Substitutions in a minibinder designed against dTDP-L-rhamnose 4-epimerase

Target, dTDP-L-rhamnose 4-epimerase from Actinomycetota (possibly a single domain of the enzyme): MIALRYHNVYGPAMPRDTPYSGVAAIFRSALENGQPPRVFEDGGQMRDFVHVDDVAAANLAAVTADRVGFTALNVCSGQPISILAVATALCEARGSGTAPVITGGYRHGDVRHLVADPARAAELLGFRAAVTPRDGLREFAFAPLRD

Starting binder, 70 residues: SYFELRVRRKGSPIEQRIARRDAKGEERKFAEALKDAIFELASDPSLEALILYRFEEDGSYRRIEQTREQ

Predicted starting complex, target first:
Amino acid sequence: MIALRYHNVYGPAMPRDTPYSGVAAIFRSALENGQPPRVFEDGGQMRDFVHVDDVAAANLAAVTADRVGFTALNVCSGQPISILAVATALCEARGSGTAPVITGGYRHGDVRHLVADPARAAELLGFRAAVTPRDGLREFAFAPLRD
Amino acid sequence: SYFELRVRRKGSPIEQRIARRDAKGEERKFAEALKDAIFELASDPSLEALILYRFEEDGSYRRIEQTREQ
């Protein structure tokens, strides 16, 4: 039995308008409305963003693996990126001339860095994410979202 | 053989089936249902887990459980 863990999933058909939308969808929606992405703190918070296609691929790899045993695996891109870099990448991809705005505030309960180690999924399943955050965020800037 | 996708909600041990697809011939449709459910797990706080099964005709199965990190 395999347990999979992942945090910041993004990609086409991501829900746009939930109270729990991930930061990438929030930034994308701001840009669609002609507004700058608003970034808390100094934007240096590190996260691992993983494309939804890679999460689905990891699930299929796990369910078809021959080995059985209880283990927990992280599904992540392996390329941590700052929140400011996410916002910047989306601004650049859309070409609007809009730049992120750093607000300087902190969210209650937020951790500064939340990154995950992909090594066990690579070792046990041969799984590696195929979509880098750079390429995935360029696609995401124009991907259809789900209302 | 077939895939099955279920959810479990906080406070309940019940796994509610949300999709079932043949492992051959419907793999693309299952992948789309899986991606939708992955987004639901990430965005709906009432969901605790997403569970993927592969069932074989002899009654054996594989089970993968997925959680979001907090």

The site comprises the target's N-terminal strand, the loop that follows it, and a helix running from V52 to T64. The binder's fourth strand pairs with target I2 and L4 through backbone hydrogen bonds. Its helix lies against the target helix and loop, and its first and third strands reach target V63. At the edges, binder side chains meet target Y20, D66 and R146.

All structures and binding outcomes described here are computed, and none has been measured in an assay. Each mutant carries one substitution and is compared with the working design, the best binder so far, which is initially the starting sequence.

The first mutant is R62Q, in the binder's fourth strand. R62 hydrogen bonds to the backbone of target A65 and D66 and rests against D66 and V68. Binding is predicted to stay about the same, and the substitution is not kept. The glutamine retains the bond to A65 and touches target V63, so a neutral polar side chain seems adequate. Binder D36 loses its salt bridge with target R146 at no evident cost.

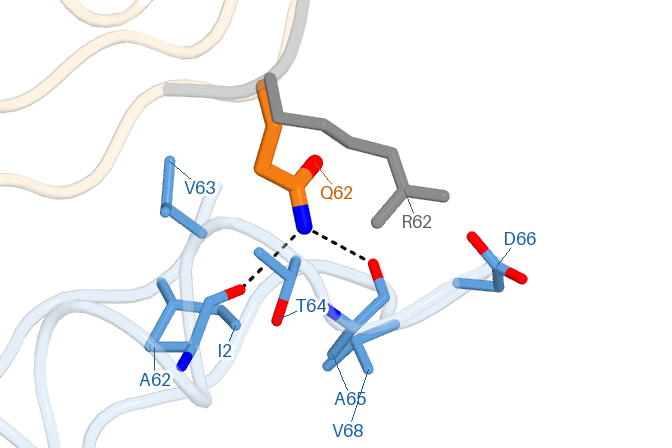
R62Q near target V63, A65, D66 and V68, with the old side chain in gray, the new one in orange and target residues in blue. In every panel, a dashed line is a polar contact in that particular model; some don't hold up in repeat predictions, and the text doesn't count them.

K35Q alters a lysine of the binder helix that lies across target V52 and A56 and forms a salt bridge with D53. This is predicted to impair binding severely. The glutamine still touches V52 and hydrogen bonds to D53, but it leaves A56, and binder I38 parts from V52. A neutral hydrogen bond probably cannot replace the combination of charge pairing and nonpolar contact that lysine supplies.

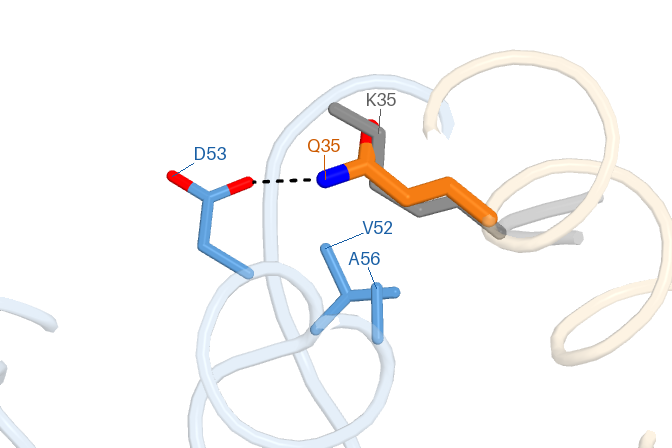
K35Q with target V52, D53 and A56.

R62W replaces the arginine that bonds to the backbone of target A65 and D66 with tryptophan. A large impairment of binding is predicted. The ring touches only D66, and the backbone bonds are gone. Although some contacts form elsewhere, binder I64 leaves target L4 and binder E69 loses its salt bridge with target R5. A bulky, rigid ring appears ill suited to this polar loop and may disturb the rest of the strand.

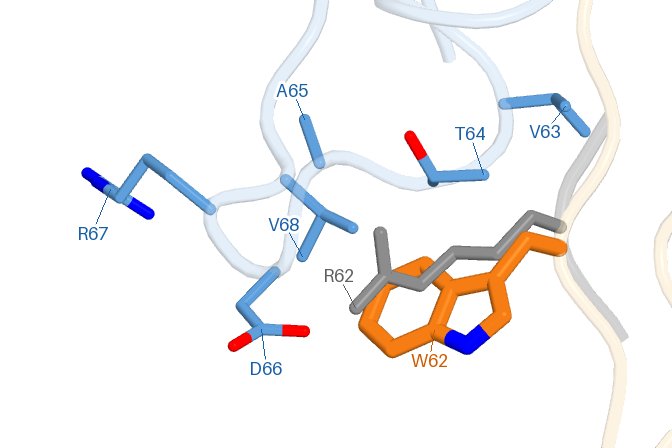
R62W beside the target segment from V63 to V68.

Further along the same strand, T67P changes a residue whose backbone hydrogen bonds to that of target L4. Predicted binding is essentially unchanged, and the threonine stays. Proline, which has no amide hydrogen to donate, only grazes L4, and binder Q66 and E69 lose contact with target L4 and H7, respectively. The flanking backbone bonds from binder E65 and E69 may be enough to hold the strand.

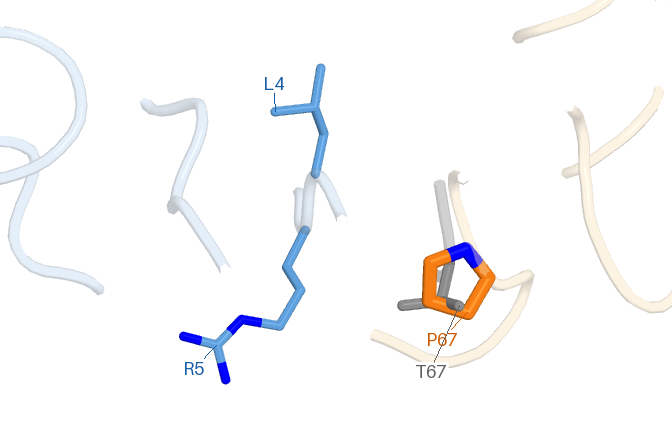
T67P with target L4 and R5.

In the binder helix, E40A removes a glutamate that forms a salt bridge with target R146. The mutant is predicted to bind about as well as the working design and is not adopted. The alanine has no lasting contact with the target. The bridge seems to contribute little, perhaps because binder D36 pairs with the same arginine.

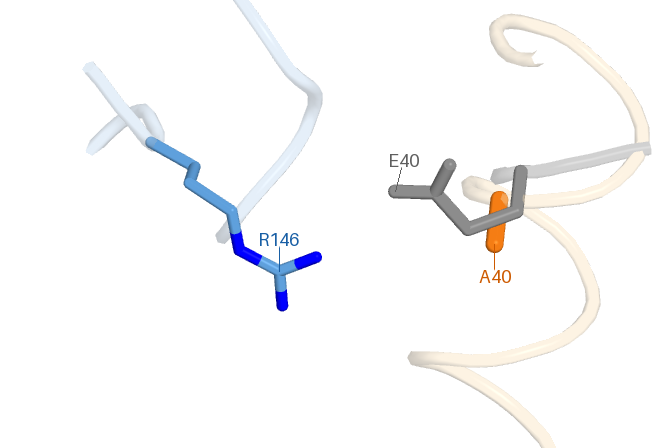
E40A with target R146.

Y53S shortens a residue of the binder's third strand that only brushes target V63. No appreciable change in binding is predicted, and Y53 is retained. The serine is just as marginal to the interface, while binder L34 and R62 pick up contacts with target L60 and V63, respectively. The aromatic ring does not appear to be needed for binding.

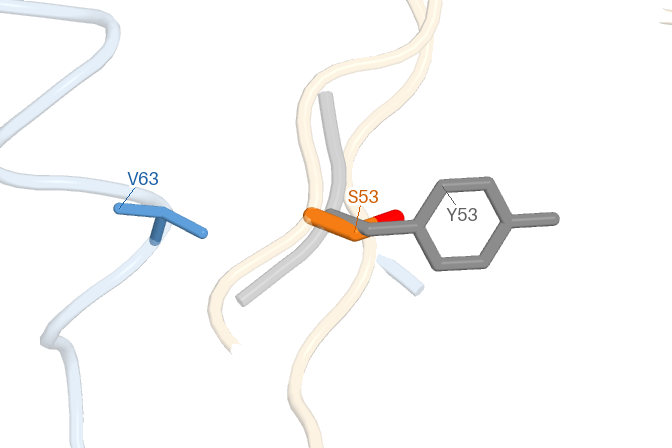
Y53S with target V63.

S43L enlarges a residue of the binder helix that lies just within reach of target P15, T18 and Y20. The substitution is predicted to impair binding. The leucine does settle against P15 and Y20, but binder I38 loses target V9 and V52, and the bridge from binder D36 to target R146 disappears. The added bulk may nudge the helix, trading central contacts for peripheral ones.

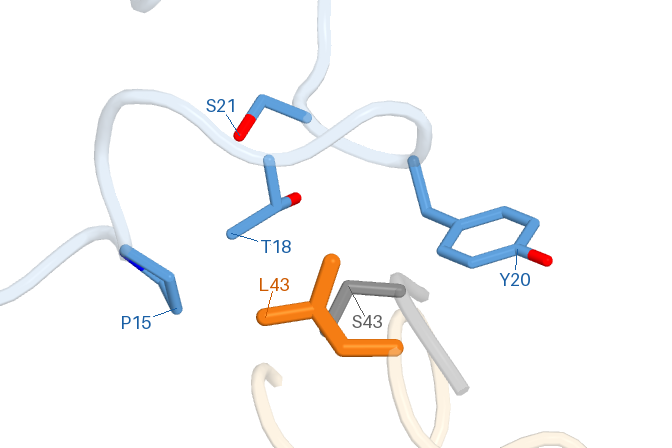
S43L with target P15, T18, Y20 and S21.

F39Q changes the phenylalanine of the binder helix that nestles among target V9, Y10, G11, A13, M14, P15 and V52. The prediction is that it greatly impairs binding. The glutamine touches A13 and hydrogen bonds to the backbone of target P12, leaving most of the pocket. Binder K35 also comes away from target V52 and A56, and binder F30 from target L60. A large nonpolar ring here probably anchors the whole helix.

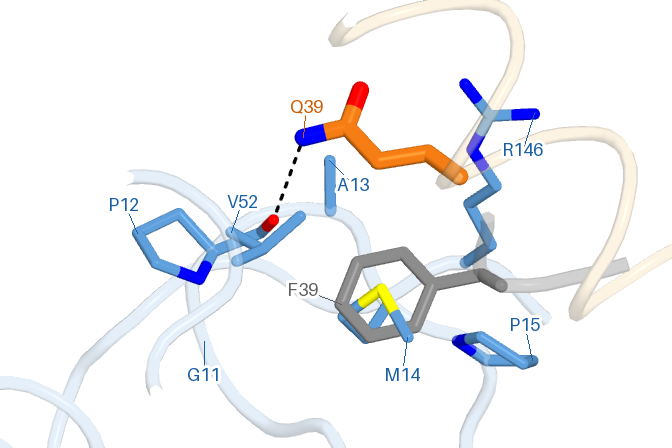
F39Q with target G11 to P15, V52 and R146.

R54F, in the binder's third strand, replaces an arginine that makes only glancing contact with target V63 and T64. It is predicted to improve binding, and this mutant becomes the working design. The ring rests on both residues, and its likely benefit is to cover their methyl groups at the end of the target helix. Binder F3 now reaches T64, binder E27 touches target L60, and binder R62 forms a salt bridge with target D66. These gains come with losses, as binder L34 leaves target N59 and binder I38 leaves target Y6 and V9.

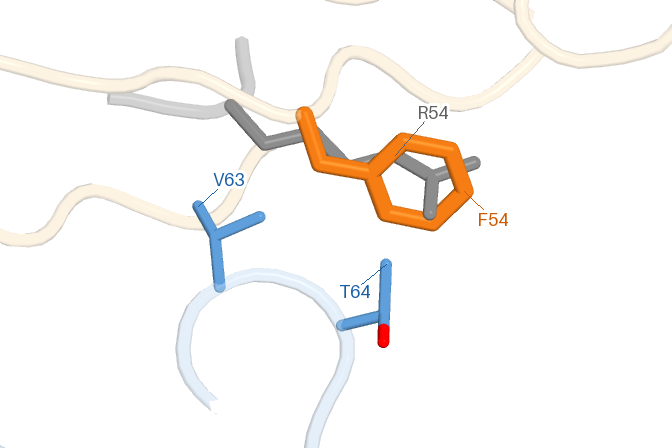
R54F with target V63 and T64.

With F54 in place, R62A truncates the arginine that now touches target V63 and pairs with target D66. Binding is predicted to be impaired. The alanine keeps the V63 contact but has no polar group to offer. Together with the glutamine and tryptophan mutants, this suggests that the position needs a flexible polar side chain able to reach the loop at target A65 and D66.

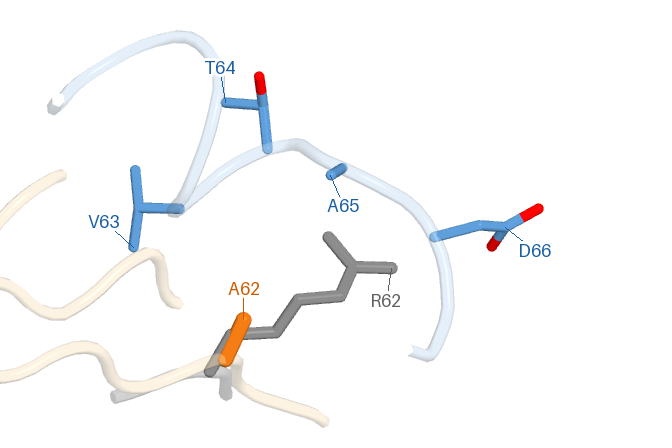
R62A with target V63, T64, A65 and D66.

P45M changes a binder loop residue that leans on target Y20. The predicted effect on binding is negligible, so the proline remains. Methionine meets the same tyrosine and nothing more, suggesting that either nonpolar side chain serves at this edge of the site.

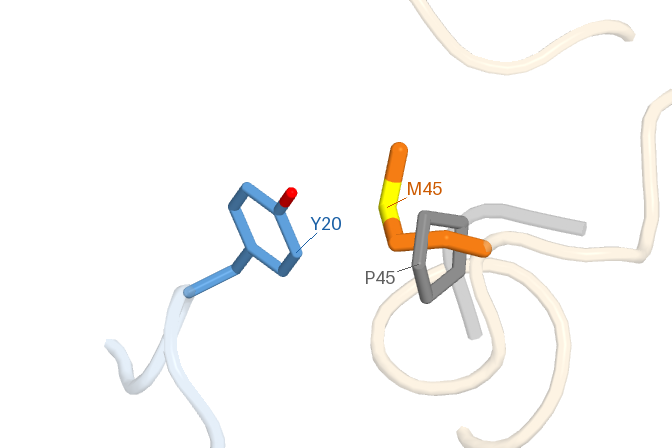
P45M with target Y20.

K35R exchanges one positive residue for another where the binder's lysine contacts target V52, D53 and A56 and pairs with the D53 carboxylate. This substitution is predicted to impair binding. The arginine preserves the salt bridge and the V52 contact but, like glutamine, loses A56. Charge alone therefore seems insufficient, and lysine's slender chain may fit the target helix better.

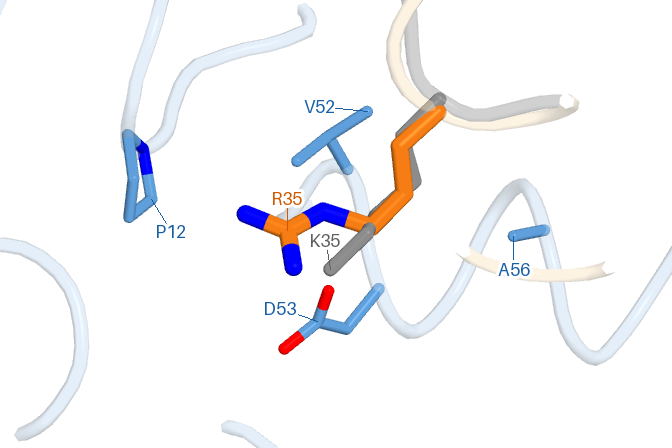
K35R with target P12, V52, D53 and A56.

The neighboring substitution L34M alters a leucine of the binder helix that sits on target A56. Impaired binding is predicted. The methionine keeps A56 and extends to target N59 and L60, so the contacts do not account for the result. One possibility is that the flexible chain is more costly to fix in place than the branched leucine.

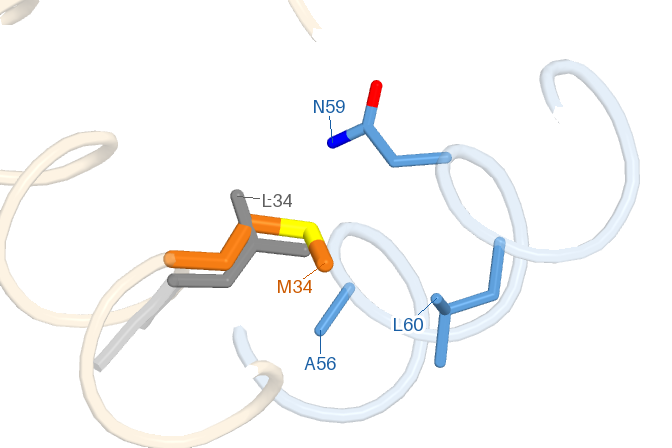
L34M with target A56, N59 and L60.

I64P lies in the binder's fourth strand, where the isoleucine fits against target N59, A62 and V63. It is predicted to impair binding drastically. The binder moves to a different position, and the proline makes no persistent target contact. Binder F3 and E27 lose target L60, and binder F54 loses target T64. Proline probably both removes a hydrophobic anchor and distorts the strand beside binder E65, whose backbone pairs with the target.

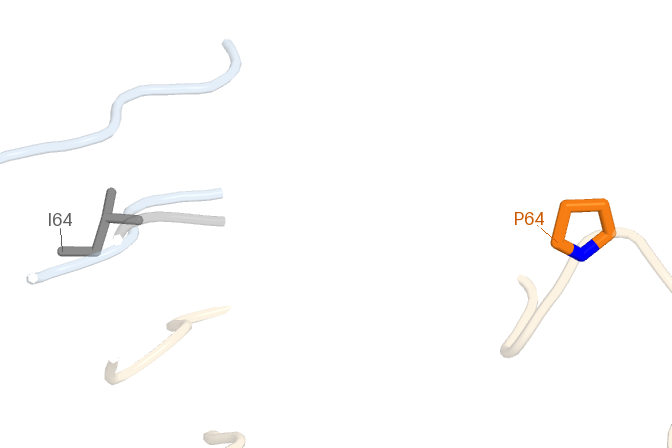
I64P, with the old binder superimposed on the new pose and no target residue near enough to draw.

Q70T changes the binder's C-terminal residue, which has no consistent contact with the target. The prediction shows no real difference in binding, and Q70 is kept. The threonine is equally detached, as would be expected of a chain end outside the interface.

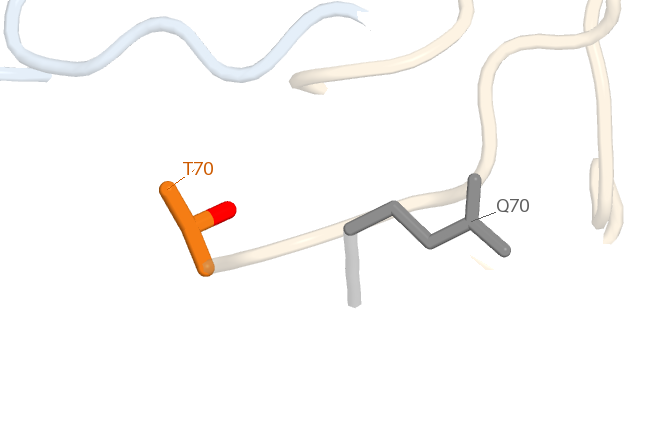
Q70T, with the old binder superimposed on the new pose and no target residue within drawing range.

F39Q is next made in the design carrying F54, where the phenylalanine still occupies the pocket formed by target V9 to G11, A13 to P15 and V52. Here it is predicted to impair binding, though by a smaller margin than before. The glutamine again bonds to the backbone of target P12 and touches A13, this time holding M14 and V52 as well. It still misses V9, Y10, G11 and P15, so incomplete filling of the pocket is the likely cause.

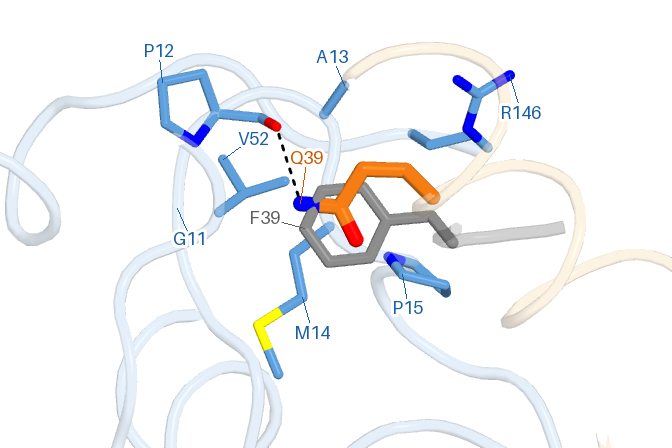
F39Q with target G11, P12, A13, M14, P15, V52 and R146.

F39A cuts the same pocket-filling ring back to a methyl group. This too is predicted to impair binding. The alanine reaches only target M14, and binder E27 loses target L60. Since a small nonpolar residue and a larger polar one both fall short, the pocket appears to need bulk as well as hydrophobicity.

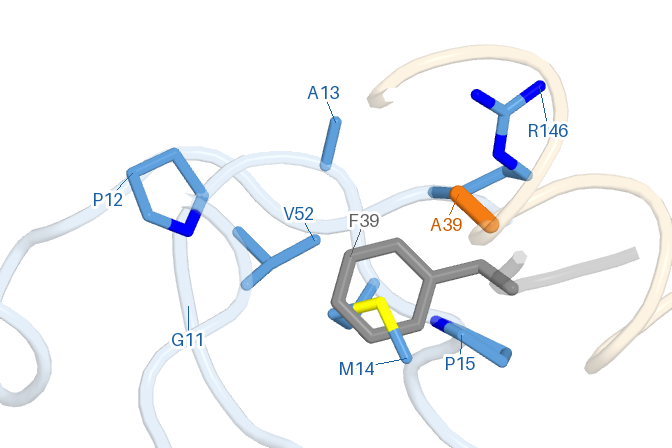
F39A with the target loop from G11 to P15, together with V52 and R146.

Y53H puts histidine in place of the binder tyrosine that skims target V63. The mutant is predicted to impair binding. Histidine is equally far from making a firm contact, and binder Q66 gains one with target Y6. The contacts do not explain why histidine is unfavorable when serine, tested before F54 was introduced, is tolerated.

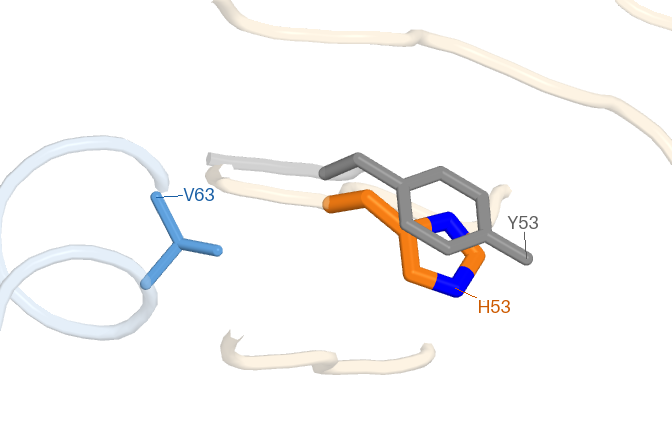
Y53H with target V63.

Q66S shortens a glutamine in the binder's fourth strand that touches only target L4 in the working design, having lost its original hydrogen bonds to target Y6 and N59. Binding is predicted to improve, and the substitution is carried forward. The serine hydrogen bonds to both Y6 and N59 and lies against Y6. Binder L34 regains target N59, and binder I38 regains target Y6 and V9. The short hydroxyl side chain probably satisfies these polar groups while leaving room for the binder helix to sit close.

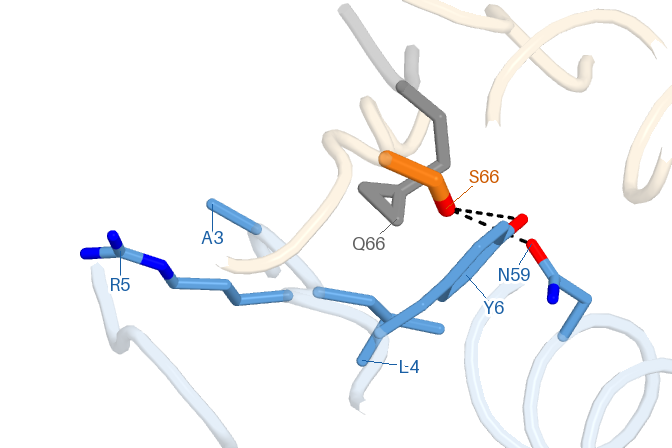
Q66S with target A3, L4, R5, Y6 and N59.

The best design overall combines R54F and Q66S. It is predicted to bind better than the starting design, and its interface is modelled with confidence.

Final binder: SYFELRVRRKGSPIEQRIARRDAKGEERKFAEALKDAIFELASDPSLEALILYFFEEDGSYRRIESTREQ

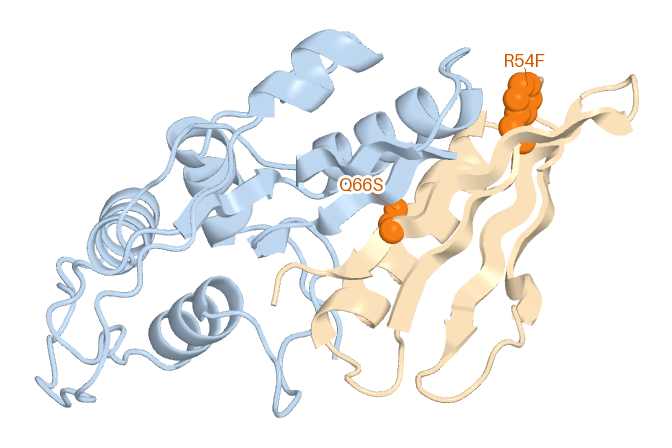
The whole final complex, with the target in pale blue, the binder in pale orange and the side chains that differ from the start as orange spheres.

The predictions favor a binder that pairs a strand with the target's N-terminal strand and anchors a helix beside it. The helix needs a large nonpolar ring, F39, in the pocket between the target's V9 to P15 segment and V52. It also needs lysine at position 35, spanning target V52, D53 and A56, and leucine is preferred to methionine at position 34. Binder I38 contributes broadly to the modelled interface but was not varied.

Around target V63, the predictions favor hydrophobic cover from binder F54 and I64. Polar side chains belong at binder position 62, where arginine or glutamine reaches the target loop, and at position 66, where serine bonds to target Y6 and N59. Binder positions 40, 45, 67 and 70 tolerate the substitutions tested, with no predicted gain.

The changes to avoid are a small or polar residue at binder position 39, glutamine or arginine at 35, tryptophan or alanine at 62, proline at 64, leucine at 43 and histidine at 53. Extra contact at the edge of the site is not favored when it comes at the expense of the central anchors.